The binder covers a stretch of β-sheet and its neighbouring loops on a lipocalin-like protein from Flavobacterium, a surface that mixes aromatic and aliphatic side chains with polar ones. All structures and binding effects described here are computed, and none is measured.

Target: MKKLRFLTFIVLLFASCNSNENPPIAEPLTFEPSLLLKTWTYDTVLLQGNLYLYDHNPDCFKDYFTYRNNEGQMYQYDEIYFTNTYCSGNQSILTWEPAGDHINFYFGTVIVDEYKVISLTEKLFTFAIDRDIDNDGKKEHLIITAIPYDIFNSSKIKDKKNQKLKTFPVKLNF

Starting minibinder, 67 residues: MNIHFFAREKDGDRYLGNIRVKPGELHHGVEYDPETLTEEEAKEIVRKKYPDLDPDTLRVKLRPDPD

Here is the predicted structure of the unmutated complex.
Amino acid sequence: MKKLRFLTFIVLLFASCNSNENPPIAEPLTFEPSLLLKTWTYDTVLLQGNLYLYDHNPDCFKDYFTYRNNEGQMYQYDEIYFTNTYCSGNQSILTWEPAGDHINFYFGTVIVDEYKVISLTEKLFTFAIDRDIDNDGKKEHLIITAIPYDIFNSSKIKDKKNQKLKTFPVKLNF
Amino acid sequence: MNIHFFAREKDGDRYLGNIRVKPGELHHGVEYDPETLTEEEAKEIVRKKYPDLDPDTLRVKLRPDPD
Repeated sequence: MKKLRFLTFIVLLFASCNSNENPPIAEPLTFEPSLLLKTWTYDTVLLQGNLYLYDHNPDCFKDYFTYRNNEGQMYQYDEIYFTNTYCSGNQSILTWEPAGDHINFYFGTVIVDEYKVISLTEKLFTFAIDRDIDNDGKKEHLIITAIPYDIFNSSKIKDKKNQKLKTFPVKLNF
Repeated sequence: MNIHFFAREKDGDRYLGNIRVKPGELHHGVEYDPETLTEEEAKEIVRKKYPDLDPDTLRVKLRPDPD
């Protein structure tokens, strides 16, 4: 009666579970993705051993990005750049997926970018990217550090350290 | 004066856009002084332009025009 079919189903489930440990391509994560779920701003850029400040427009808000994962916004990523003289925000919206030591970015079903996660804490997000920063067809390896950002509570002034670093000379295209 | 407006959301505010307010310009029949524009006036400008926005999530941040 029902119990025999249940036992047969359980045997299939156990076999399926063993086979369905199947995402062998789903590497164990090296970071906690829930720590990403906030708004971040870019702080520093490391290129070839040289450390720079990220080039924010000082007349505008900082450029920032947000990882989201809630009902209606599952795995949404948005980034905003304030690059013109009138501080109009230029927004891009992607989806994101953590995988191993990377974050993959998609537009629709097409992978369009990936970050290698170097460090992620409540207060610091360091990642590596490859970008053609001088349009010579060769990608430079950049290490970016980001920090939490609250636009409505960002009036605090913290600048003595920043006076020692030069600003990165190219506006990055993420 | 620029009015940047956002919707407050769980994982962070969502940027919705900006409205520039200039001297002599009318917004829904009203002229506002950019130098004295308040947040409540800014929200009213946004609400009248975008009546479908949820007023309970609406946040604004005012920034002067760059020189």

Each mutant is built on and compared with the best design so far, called the template. Every change is in the binder.

The first mutant combines E9V and D13K in the loop between the binder's first two strands. E9 forms a salt bridge with target R68 and a hydrogen bond with target Q73, while D13 bonds to R68 through its backbone and touches target F152. The pair pushes predicted binding sharply downward, leaving no reliable placement on the target. Removing two acids and adding a lysine near an arginine may be unfavorable, though the changes are not separated.

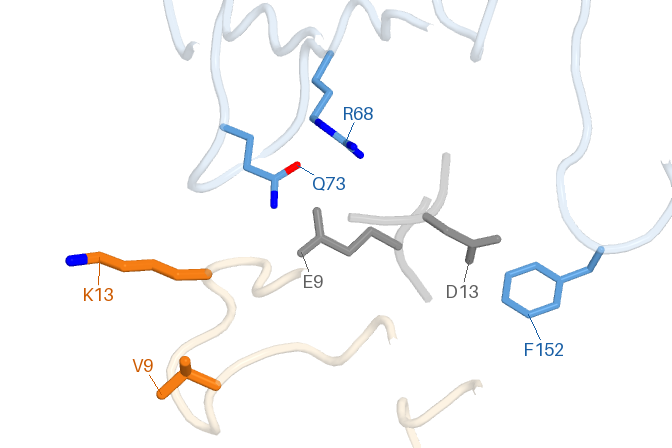
E9V and D13K are overlaid on the template's pose near target R68, Q73 and F152, with old side chains gray, new ones orange and target residues blue. Each close-up shows one of several predicted models, with close polar atoms joined by dashes; the text counts only contacts that most of the models share.

Y15D and R20M alter the second strand. Y15 lies against target I80, F82 and G89 and hydrogen-bonds to the G89 backbone, and R20 rests on target Y86. Under these changes, computed affinity falls steeply, and no dependable pose emerges. Aspartate probably suits the nonpolar patch poorly, but R20M may contribute.

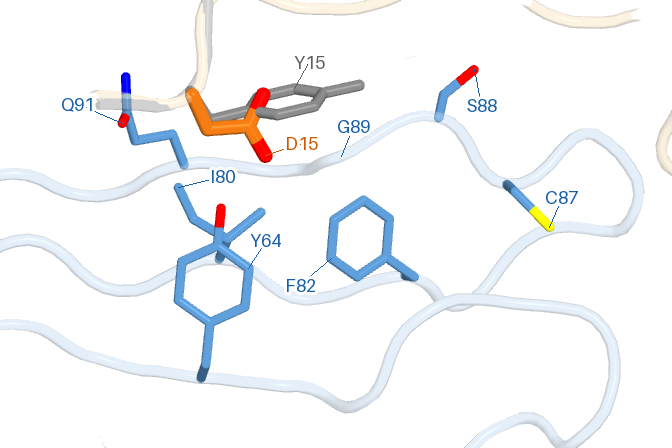
Y15D is overlaid on the template's pose near target I80, F82 and G89.

G12P comes paired with Y15F. The backbone of G12 hydrogen-bonds to target R68, and Y15 covers target I80, F82 and G89. The modelled interface is plausibly far less stable, and its arrangement is uncertain. Proline restricts the loop and lacks an amide hydrogen, while phenylalanine lacks the hydroxyl, so either could be responsible.

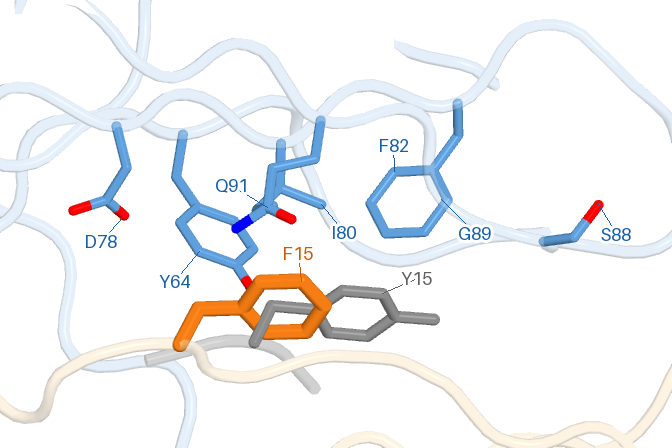
Position 15 is shown for Y15F with target I80, F82 and G89.

F6K and R63M affect the first and third strands. F6 sits against target I151 and F152, while R63 lies along target C60 and F61 and bonds to the backbone of target D59. This mutant gives a large predicted loss of affinity and cannot be placed with confidence. A charge in place of the ring likely disrupts hydrophobic contact, although methionine also forfeits arginine's hydrogen bond.

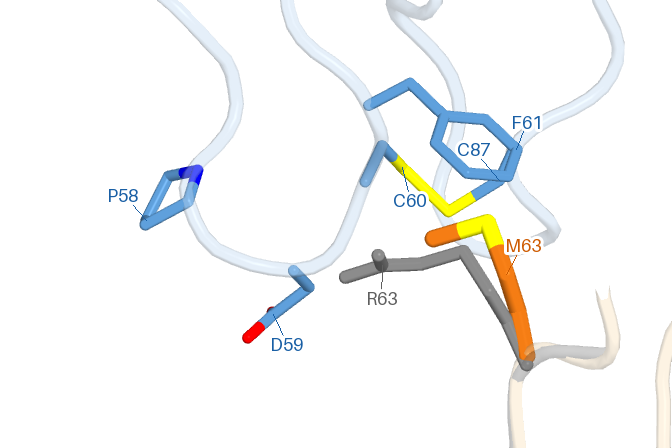
R63M is overlaid on the template's pose beside target D59, C60 and F61.

D11W replaces a loop residue that touches target L37 and R68 and hydrogen-bonds to target N70 and the N69 backbone. With this change, we expect roughly steady binding. W11 keeps the L37 and R68 contacts, and its backbone now bonds to target T39. Binder D13 gains a bond to target Y64, but the bonds to N69 and N70 disappear, as do those from binder G12 and D13 to R68. Gains and losses appear to cancel, and the template stays.

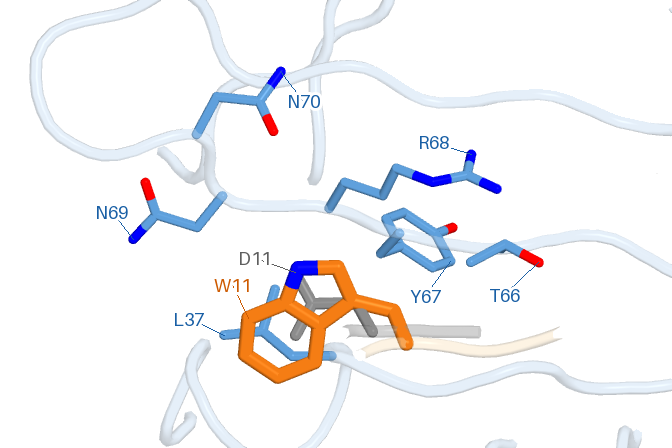
D11W is shown among target L37, R68, N69 and N70.

Y15F alone removes only the hydroxyl from the ring that covers target I80 and F82 and bonds to G89. It drives predicted binding far downward, with no trustworthy pose. The hydroxyl therefore seems important, and this change could suffice to explain the result with G12P.

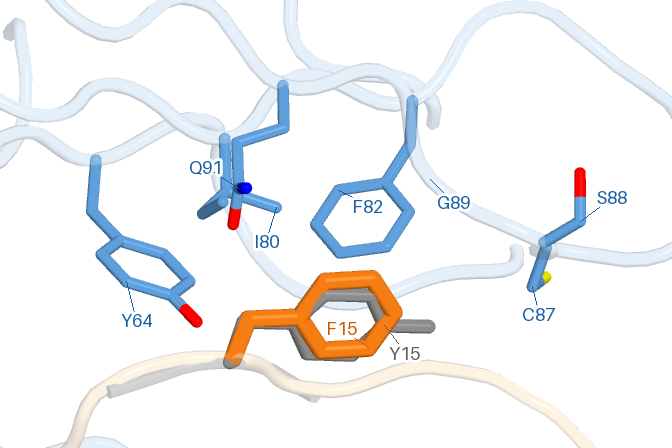
Position 15 is shown for the single change Y15F, near target I80, F82 and G89.

E9R reverses the charge of the residue that pairs with target R68 and bonds to target Q73. Under E9R, computed affinity goes down. R9 only grazes those partners, while binder D11 takes up a salt bridge with R68 and loses its bond to target N69. Like-charge repulsion is the likely cause.

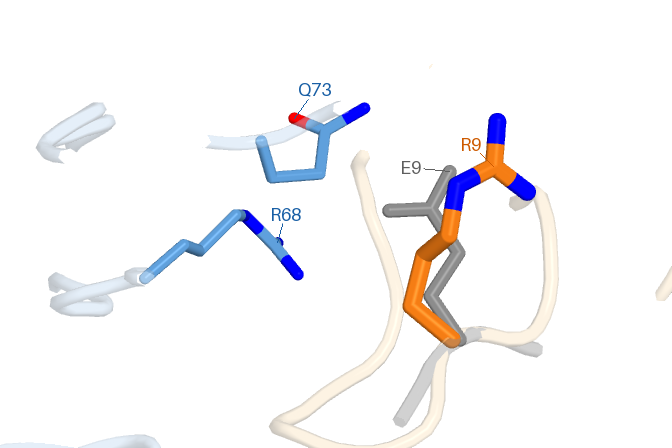
E9R is shown beside target R68 and Q73.

F6Y and R59K are conservative changes to residues that both touch target F152, with F6 also reaching target I151. The resulting interface is predicted to be much less stable. Yet both positions keep their contacts, and Y6 adds a hydrogen bond to target Y64. Binder Y15 does lose touch with target F82, but the contacts do not readily explain so large a drop.

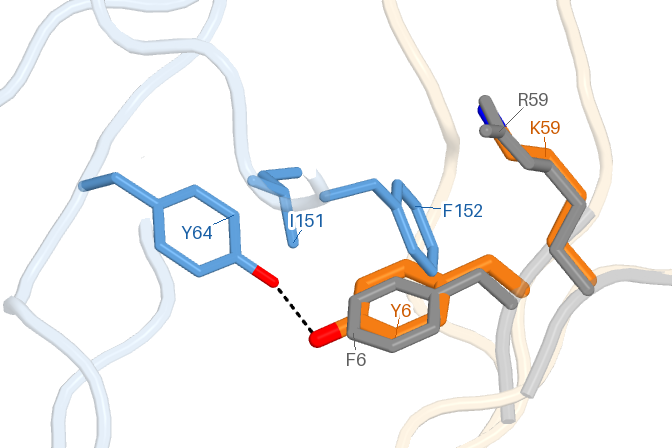
F6Y and R59K are shown with target Y64, I151 and F152.

D11Y exchanges the aspartate that touches target L37 and R68 and bonds to N69 and N70. The result is a predicted affinity gain, and this mutant becomes the template. Y11 lies against L37, R68 and N70, and its backbone bonds to target T39. Unlike tryptophan, it stays in contact with N70 and preserves the bond from binder G12 to R68, which may explain the difference. Binder R14 also ceases to crowd R68, possibly easing repulsion.

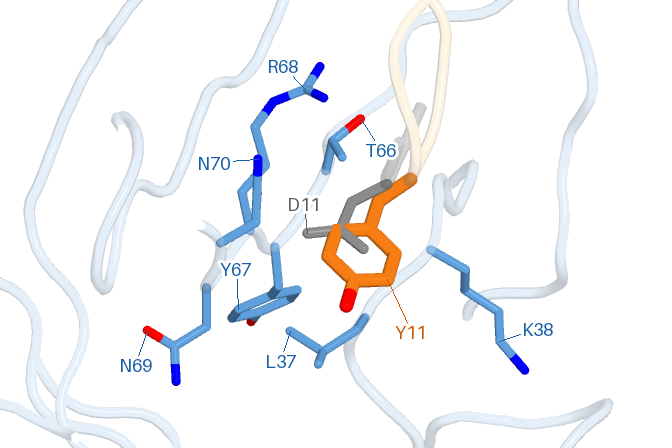
D11Y is shown among target L37, R68, N69 and N70.

F6S, made with Y11 in place, shrinks the side chain that meets target I151 and F152. If we introduce it, we expect much looser binding, and no convincing pose is found. Serine is presumably too small and polar to cover this hydrophobic pair.

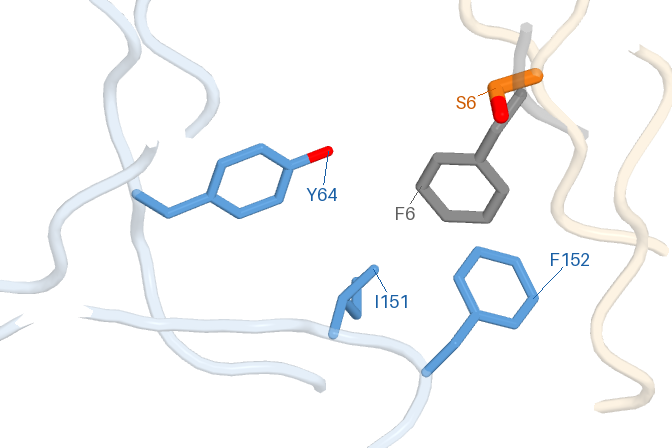
F6S is overlaid on the template's pose near target Y64, I151 and F152.

G12M and R59T replace the glycine that bonds to target R68 and the arginine that leans on target F152. Together they send predicted binding sharply downward and leave the binder's placement unresolved. The loop may need glycine's flexibility, or threonine may be too short to reach F152.

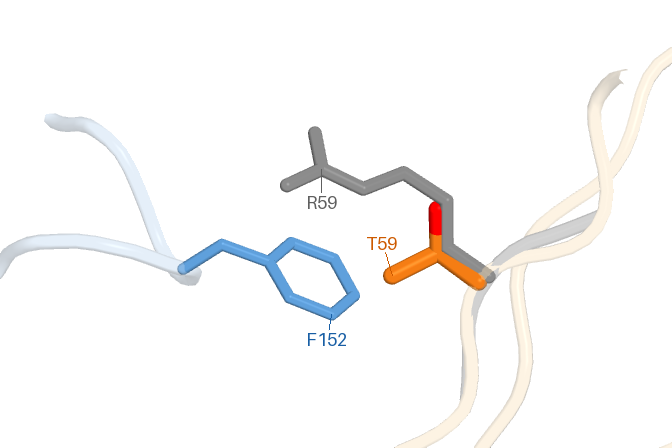
R59T is overlaid on the template's pose next to target F152.

Y11A and G12A alter adjacent loop residues, the tyrosine spanning target L37, R68 and N70 and the glycine bonded to R68. Under this pair, modelled affinity drops greatly. A12 retains its backbone bond, whereas A11 merely brushes L37 and the bonds to target T39 vanish. This points to the missing ring, though strain from G12A cannot be excluded.

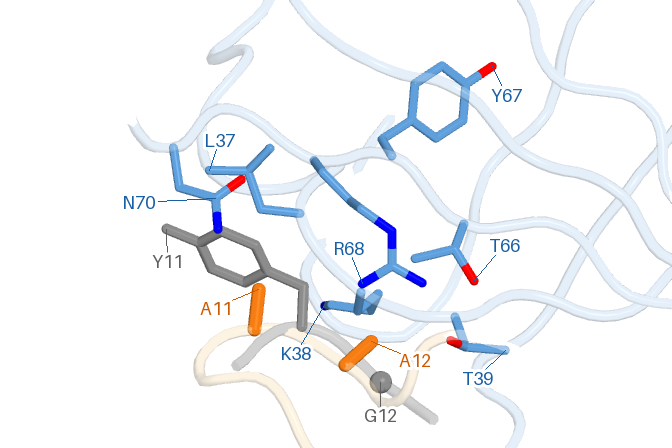
Y11A and G12A are shown with target L37, T39, R68 and N70.

Y15Q replaces a ring that, in this template, touches target I80, F82 and G89 without the earlier hydrogen bond. The computed interface is plausibly far less stable. Q15 still reaches I80 and F82 but not G89. Since aspartate, phenylalanine and glutamine all accompany large predicted losses, the site seems to need tyrosine's full length and shape, beyond any single hydrogen bond.

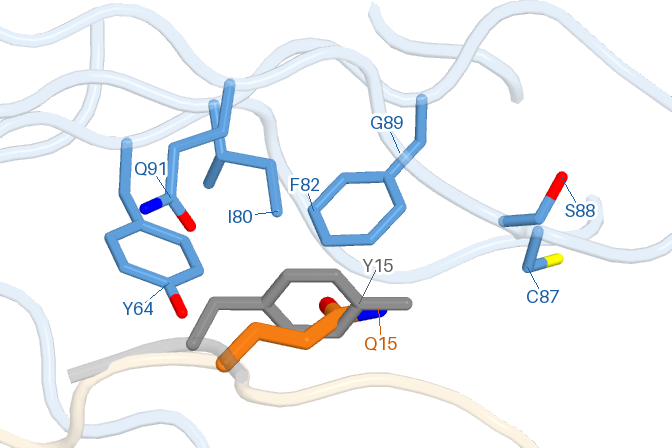
Y15Q is shown near target I80, F82 and G89.

Y11D and R20V remove the ring beside target L37, R68 and N70 and the arginine resting on target Y86. The mutant shows a predicted affinity loss. D11 recovers its original bonds to target N69 and N70 but gives up those to T39, and V20 makes no lasting target contact. Undoing D11Y probably explains at least part of the decline.

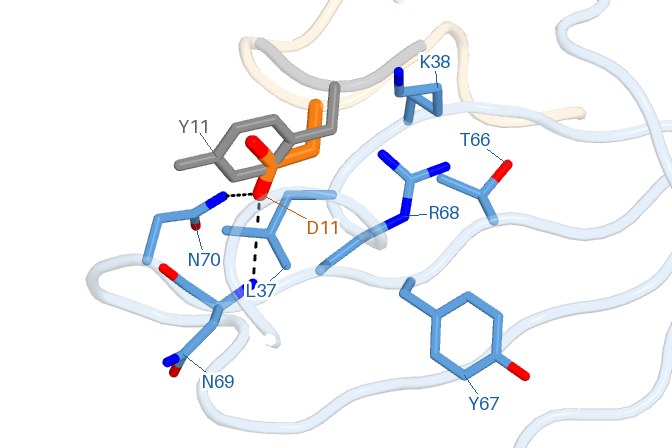
Y11D is shown among target L37, R68, N69 and N70.

K61L and R63K lie on the third strand. K61 touches target F61 and F152, while R63 touches target C60 and F61 and bonds to the D59 backbone. With both changes, we expect tighter binding, and they are carried forward. L61 additionally reaches target I151, and K63 trades the D59 bond for contact with target C87. Binder N2 also gains bonds to the backbone of target Y86 and C87. Leucine plausibly fits the hydrophobic cluster better than lysine, but neither change is tested alone.

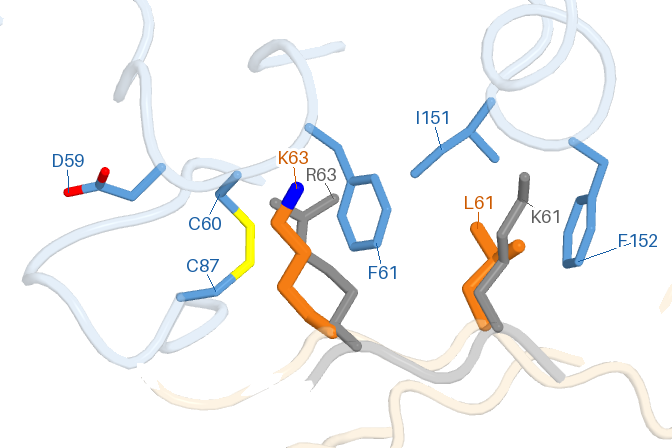
K61L and R63K are shown with target D59, C60, F61, C87, I151 and F152.

The best design overall carries D11Y, K61L and R63K. It is predicted to bind better than the starting design, with a confidently modelled interface.

Final minibinder: MNIHFFAREKYGDRYLGNIRVKPGELHHGVEYDPETLTEEEAKEIVRKKYPDLDPDTLRVLLKPDPD

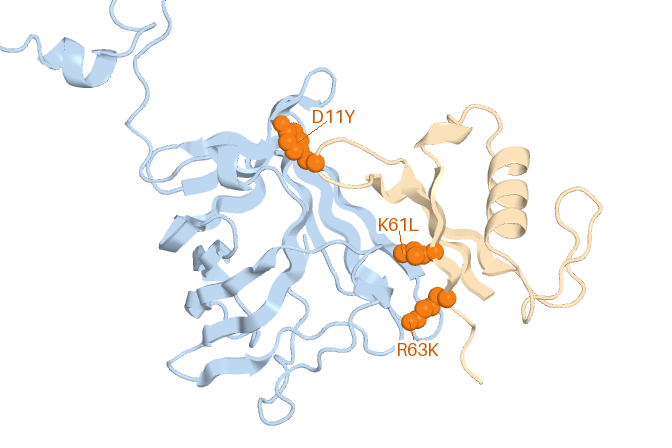
The final complex shows the target in pale blue and the binder in pale orange, with the side chains that differ from the start as orange spheres.

For this target, the predictions favor three binder aromatics: F6 against target I151 and F152, Y15 across target I80 and G89, and Y11 beside target L37, R68 and N70. They also favor an acid at binder position 9 to pair with R68 and, as a pair, L61 and K63 along the patch around target F61. Binder G12, D13, R20 and R59 are reasonable to keep, although they are only ever changed alongside other residues. The predictions argue against a positive charge at position 9, small or charged side chains at 6 and 11, and replacing Y15, even with phenylalanine.